Student: The site on this DUF1883 domain-containing protein from Enterobacteriaceae mixes greasy, polar and charged side chains across helix, strands and loops. How can a nanobody cover the greasy parts without stranding polar groups away from water?

The target is: MKIKYKHLSVYLYQGDTVEISFRFKTNIYLMNSREFMALQAGMHPAGKNGQFTHSPARLIAPASGNWHIVMFGGDDPADARQMVKVIPKRK

The starting nanobody is: QLQLVESGGGLVQAGGSLRLSCTASGSADNMGWFRQGPGKEREFVAVINVREGKQYYVDSVKGRFTISRDNAKNTLYLQMNSLKSEDTAVYYCAANRSSSDQNSVYWGKGTRVTVSS

This is the structural model for those sequences.
């Protein structure tokens, strides 16, 4: 049985911060392509994660590449991109 | 609807090689291989990100299996070298899309690989 989640795909450079703003407690994963496809195949969620009760949440990209931000519980916006901001490692 | 058609399975002796193919009816964001051995649950084998070309493998196949893709033919390959009896399984092609339908995974029917000692 599938667990409902919100998802967006984003390219990140190693060390970039993904900042997620939310109103309700949210469990957030930053998944690579393997982890996301395994989730879609019905396996347990894996990847860099945290359960966050205080907004904003911050996760740091461990490598450059395409990443999947997956959020369980919490807010249900019409567009999940409204919750997410990318902060480059160094400006 | 994305359709996936696998081929290339068969019987091979330990230490041998096989190449699996999977042709997709349309585009996908990621394509990969899963397998299900006798009496086991389906497990991840390999995935390739179509745009980046980045490859991921389960540890037990690293150095022996190579995933690749021919963009012109919309075809995914799995080159399996140094095969072991524990590689015996039905191999499933899988693909996902960034669609409004929860980015569903599409599955092929599977192709059987049997590795004899």
């Amino acid at each position: 049985m599938k667990i409902k989640y919100k998802h967006l795909s984003v390219y990140l450079y190693q060390g970039d911060t993904v900042e997620i703003s939310f109103r309700f407690k949210t469990n957030i994963y930053l998944m690579n392509s393997r982890e996301f496809m395994a989730l879609q195949a019905g396996m347990h969620p894996a990847g860099k994660n945290g359960q966050f009760t205080h907004s904003p949440a911050r996760l740091i990209a461990p490598a450059s590449g395409n990443w999947h931000i997956v959020m369980f519980g919490g807010d249900d916006p019409a567009d999940a991109r409204q919750m997410v901001k990318v902060i480059p490692k160094r400006k | 609807q994305l359709q996936l058609v696998e081929s290339g399975g068969g019987l091979v002796q330990a230490g041998g090689s096989l190449r699996l193919s999977c042709t997709a009816s349309g585009s996908a964001d990621n394509m990969g291989w899963f397998r299900q051995g006798p009496g086991k649950e389906r497990e991840f084998v390999a995935v390739i990100n179509v745009r980046e070309g980045k490859q991921y493998y389960v540890d037990s196949v690293k150095g022996r299996f190579t995933i690749s893709r021919d963009n012109a033919k919309n075809t995914l390959y799995l080159q399996m070298n140094s095969l072991k009896s524990e590689d015996t399984a039905v191999y499933y092609c899988a693909a996902n899309r960034s669609s409004s339908d929860q980015n569903s995974v599409y599955w092929g029917k599977g192709t059987r690989v049997t590795v004899s000692s």

Tutor: All structures and binding effects here are predictions; none of these binders has been made or tested. Numbering is sequential along each chain, not an antibody scheme. Each step edits the parent sequence, the best design so far, which initially has no reliable pose.

Student: What does Q102F do in the binder's CDR3 loop?

Tutor: It ranks worse. Neither glutamine nor phenylalanine gives a trustworthy pose, so contacts cannot explain why.

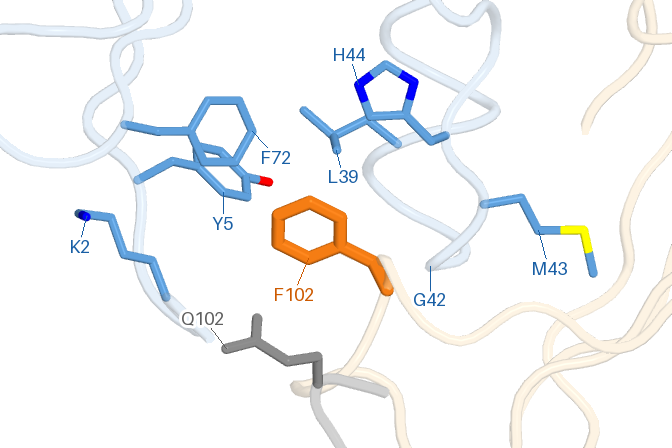
Q102F is overlaid near target Tyr5, Met43 and Phe72, with the old side chain gray, the new orange and target residues blue. Throughout, dashed lines are the polar contacts of just the one model drawn; the text counts only contacts that most of the models share.

Student: And E52M with Y56I, in and beside CDR2?

Tutor: That is a poorer predicted binder. Nonpolar chains replace a charge and a phenol, and placement stays uncertain.

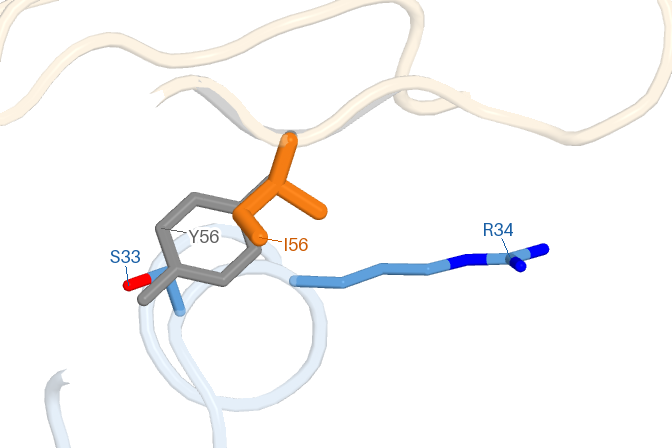
Y56I is overlaid near target Ser33 and Arg34.

Student: What about N96Y with N103G in CDR3?

Tutor: The pair is predicted to be deleterious. Trading two amides for a ring and a flexible glycine leaves the docking unresolved.

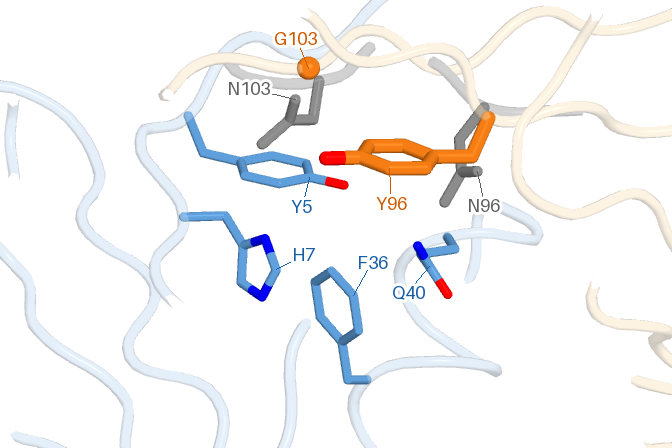
N96Y and N103G appear with target Tyr5, His7, Phe36 and Gln40.

Student: How does Q102Y fare?

Tutor: It is inferior by the score. Tyrosine, despite its hydroxyl, also fails to settle the pose.

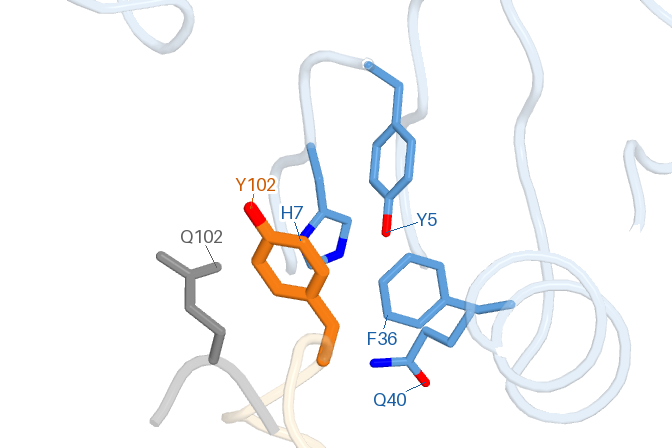
Q102Y appears with target Tyr5, His7, Phe36 and Gln40.

Student: And E52K with A94L?

Tutor: They rank worse. With a charge reversed in CDR2 and bulk added at the base of CDR3, there is still no dependable interface to interpret.

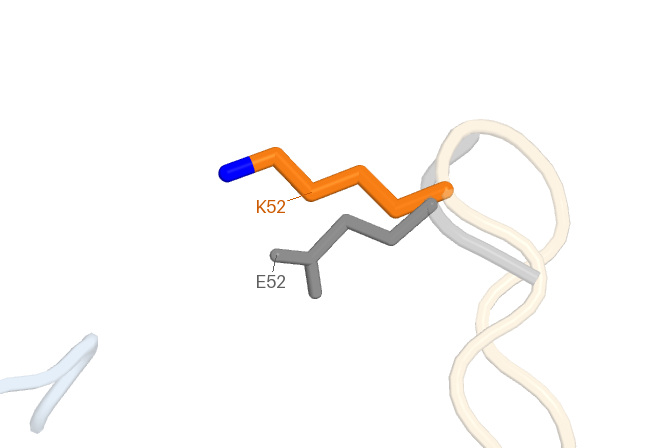
E52K is shown with no target residue close enough to draw.

Student: What does Q102I do?

Tutor: It is expected to reduce affinity. A branched chain leaves the pose in doubt, as both rings do, and the start remains the parent sequence.

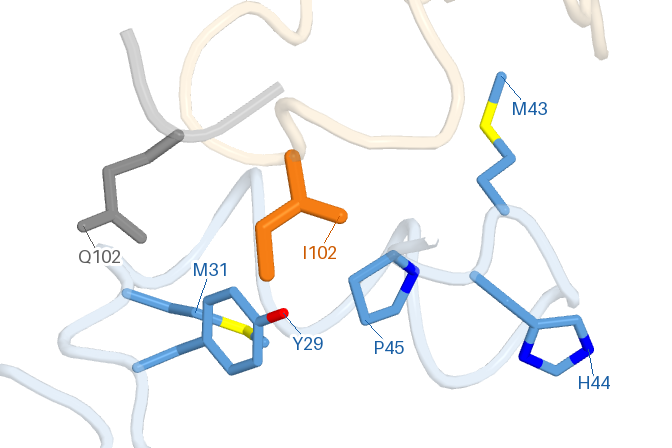
Q102I appears with target Tyr29, Met31 and Met43.

Student: And V105L, late in CDR3?

Tutor: This is a far better predicted binder and becomes the parent sequence. A credible pose emerges, with binder Leu105 resting against Met37, Gln40 and Ala41 on the target helix. Leucine reaches one carbon farther than valine and branches farther from the backbone, which probably lets it cover this largely nonpolar patch.

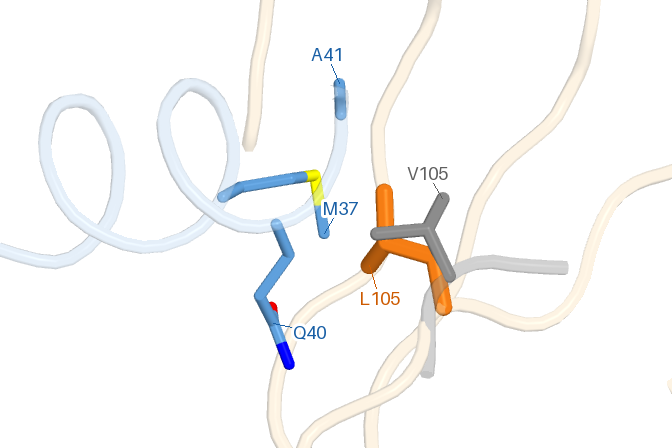
V105L is shown beside target Met37, Gln40 and Ala41.

Student: What about N30R in CDR1 with N96Y?

Tutor: Together they rank far worse. In the parent sequence, Asn30 hydrogen-bonds to target Ser33 and Asn96 to target Gln40; the variant has no convincing pose. The larger side chains may crowd the helix, though neither can be blamed alone.

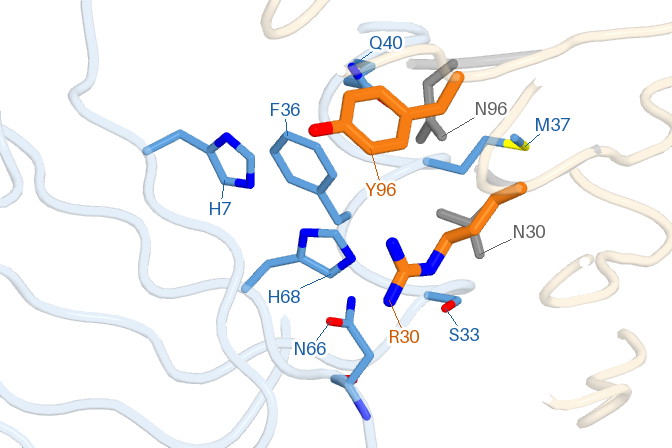
N30R and N96Y are overlaid near target Ser33, Phe36 and Gln40.

Student: How does Y56P fare?

Tutor: It is predicted to be strongly deleterious. Binder Tyr56 lies against target Asn32, Ser33 and Arg34, whereas proline only grazes Ala41 in a shifted pose. Hydrogen bonds from binder Asn30 to Ser33 and from the Tyr57 backbone to Arg34 disappear too. Proline removes a broad aromatic surface and may distort the strand.

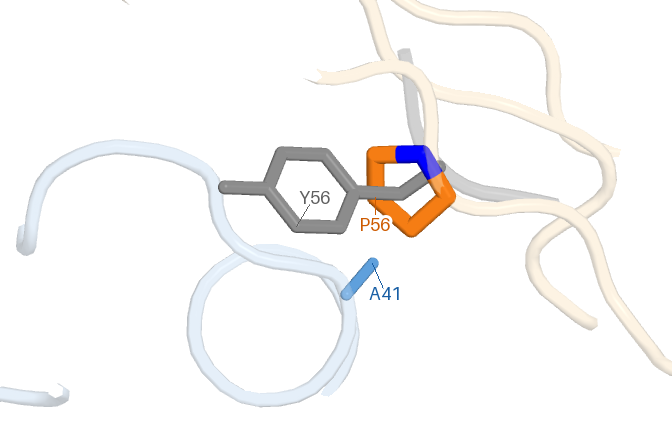
Y56P is overlaid near target Ala41.

Student: And Y56D with N103L?

Tutor: The pair is predicted to be about neutral and is not kept. Asp56 gives up target Asn32 and Ser33 but forms a salt bridge with Arg34. Leu103 trades asparagine's contact with target Tyr5 and hydrogen bond to His7 for packing against His7 and Phe36, keeping the backbone bond to Gln40. Gains and losses may cancel.

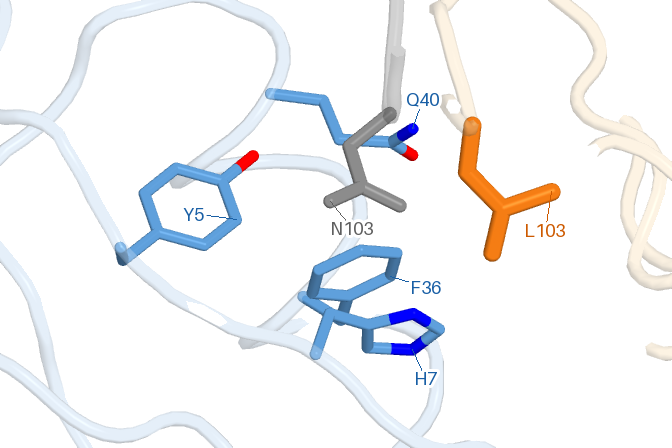
N103L is shown with target Tyr5, His7, Phe36 and Gln40.

Student: What about G32W, just after CDR1, with L105I?

Tutor: They are expected to reduce affinity greatly. The pose becomes unreliable. Binder Gly32 only brushes target Met37, but tryptophan may not fit there. Isoleucine, branching near the backbone like valine, may also lose leucine's fit on the helix. Either could be responsible.

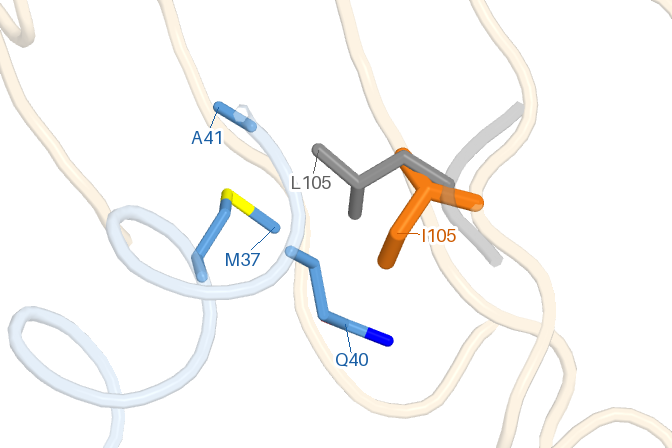
L105I is overlaid near target Met37, Gln40 and Ala41.

Student: And V47K with Y56Q, flanking CDR2?

Tutor: That design is far inferior by the score. Binder Val47 and Tyr56 together cover target Asn32, Ser33, Arg34 and Met37, and without them no clear pose remains. Plausibly, lysine brings an unwelcome positive charge near Arg34 while glutamine offers less packing surface.

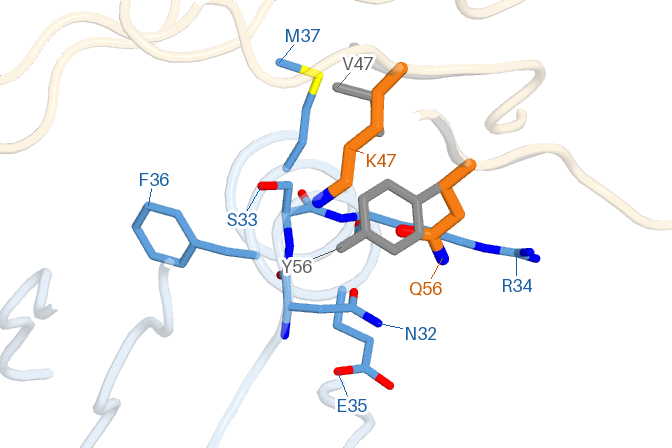
V47K and Y56Q are overlaid near target Asn32, Ser33, Arg34 and Met37.

Student: What do N49D in CDR2 and S104R in CDR3 do?

Tutor: They rank better, and both enter the parent sequence. Asp49 keeps asparagine's hydrogen bond to target Ser33 and adds one to Asn66; a carboxylate can accept from both a hydroxyl and an amide. Binder Glu52 also gains contact with target Tyr11. Ser104 skims target Lys2 and Gln40, and arginine skims only Gln40, so the visible gains are in CDR2, but the edits' effects are not separated.

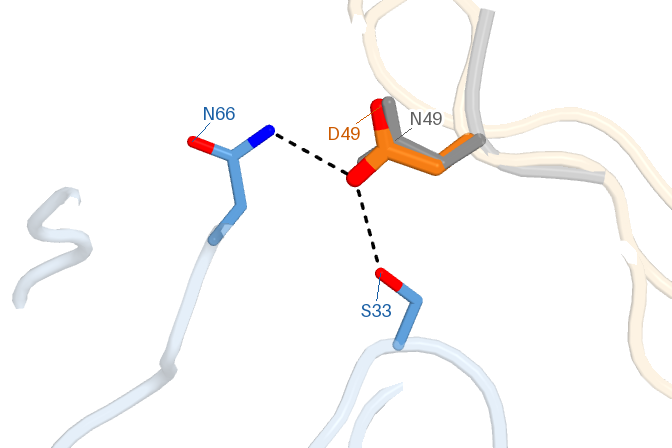
N49D is shown with target Ser33 and Asn66.

Student: And E52D with K54N, both in CDR2?

Tutor: These are expected to enhance affinity, and both carry forward. Asp52 loses glutamate's packing against target Tyr11, Gly65 and Asn66, but now hydrogen-bonds to Asn66's side chain as well as its backbone. Asn54 retains lysine's bond to the target Ser64 backbone, and binder Arg51 gains one to target Ser9. The shorter pair may let the loop seat more closely.

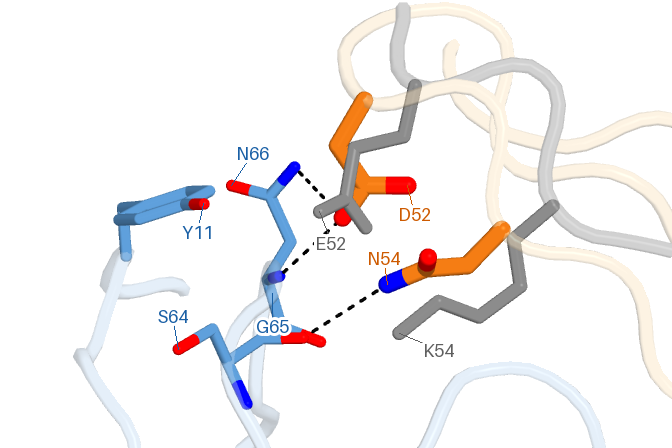
E52D and K54N are shown with target Tyr11, Ser64, Gly65 and Asn66.

Student: How about R51I with Q55T?

Tutor: The result is a poorer predicted binder. Ile51 still touches target Asn66 but cannot make arginine's hydrogen bond to Ser9. The bonds from Asp52 to the Asn66 side chain and from Asn54 to Ser64 also go, and extra packing nearby apparently does not compensate. Position 55 makes no consistent contact either way, though an indirect effect is possible.

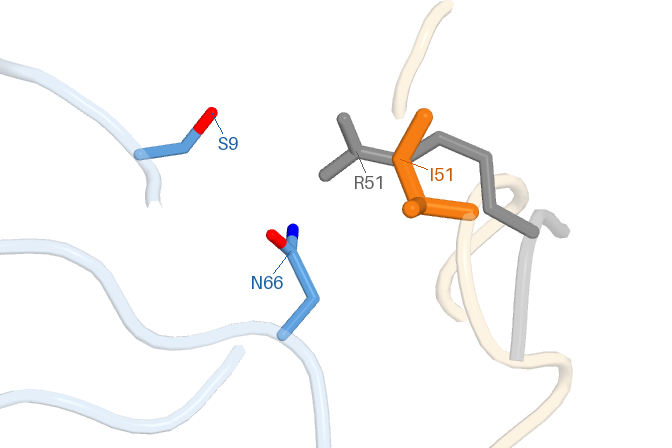
R51I is shown with target Ser9 and Asn66.

Student: And N30Y with N103L?

Tutor: They rank about level with the parent sequence, which stays. Tyr30 exchanges the bond to target Ser33 for one to Gln40 and lies against Phe36, Met37, Gln40 and His68, while binder Asn96 loses its hold on Gln40. Leu103 drops asparagine's bond to target Tyr5, touches Tyr5 and His7, and bonds to Gln40 through its backbone. The new contacts seem merely to replace the old.

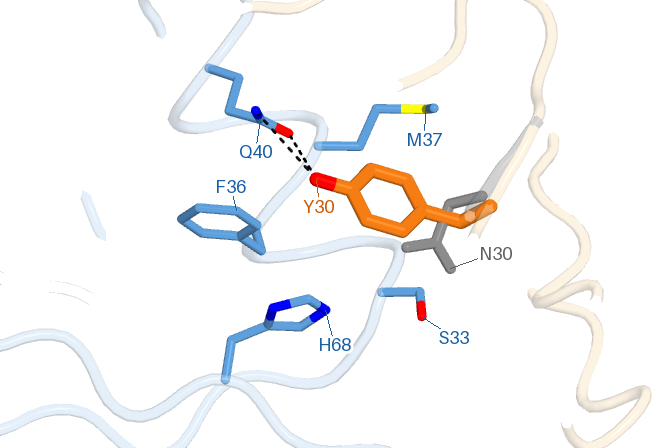
N30Y is shown with target Ser33, Phe36, Met37, Gln40 and His68.

Student: What about R51I with N103G?

Tutor: This pair ranks far worse. The same three CDR2 hydrogen bonds vanish, and Gly103 loses asparagine's bond and packing with target Tyr5, making only a backbone bond to Gln40. The recurring losses suggest that Arg51 organizes its loop, and releasing Tyr5 may add to the cost.

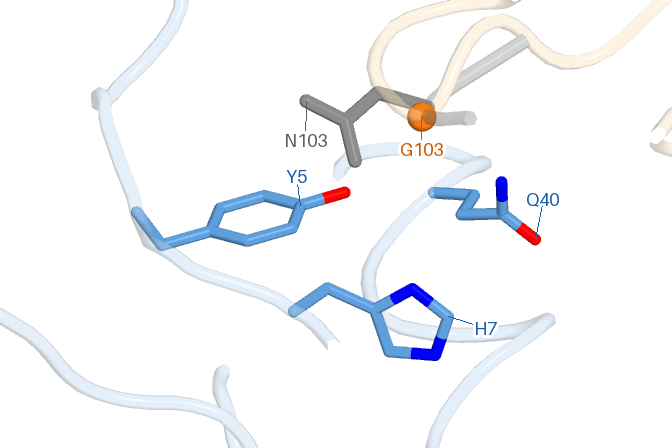
N103G is shown with target Tyr5, His7 and Gln40.

Student: Which design is best overall?

Tutor: The one carrying N49D, E52D, K54N, S104R and V105L is far superior to the start by the score, with a confidently predicted interface.

Its sequence is: QLQLVESGGGLVQAGGSLRLSCTASGSADNMGWFRQGPGKEREFVAVIDVRDGNQYYVDSVKGRFTISRDNAKNTLYLQMNSLKSEDTAVYYCAANRSSSDQNRLYWGKGTRVTVSS

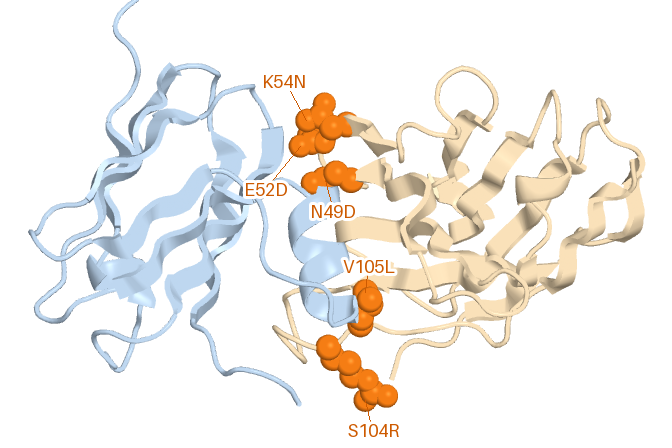
The final complex shows the target in pale blue, the binder in pale orange and the side chains changed from the start as orange spheres.

Student: So what does this target want from a binder?

Tutor: The predictions favor nonpolar cover for its helix. Binder Leu105, the only edit predicted to help in isolation, meets target Met37 and Ala41, supported by binder Phe34 and Trp107. Binder Phe44, Val47 and Tyr56 gather around target Arg34.

Beside that, they favor hydrogen-bonding side chains: short carboxylates at binder 49 and 52 for target Asn66, arginine at 51 for Ser9, and amides at 30, 54 and 96 for Ser33, the Ser64 backbone and Gln40. Tyr30 or Asp56 is tolerated alongside Leu103, without gain.

They disfavor proline at 56 and, at least in the starting design, large hydrophobic residues at 102. On evidence from paired edits only, they also argue against arginine at 30, bulk at 32 or 96, lysine at 47, glutamine at 56, isoleucine at 51 or 105, and glycine at 103.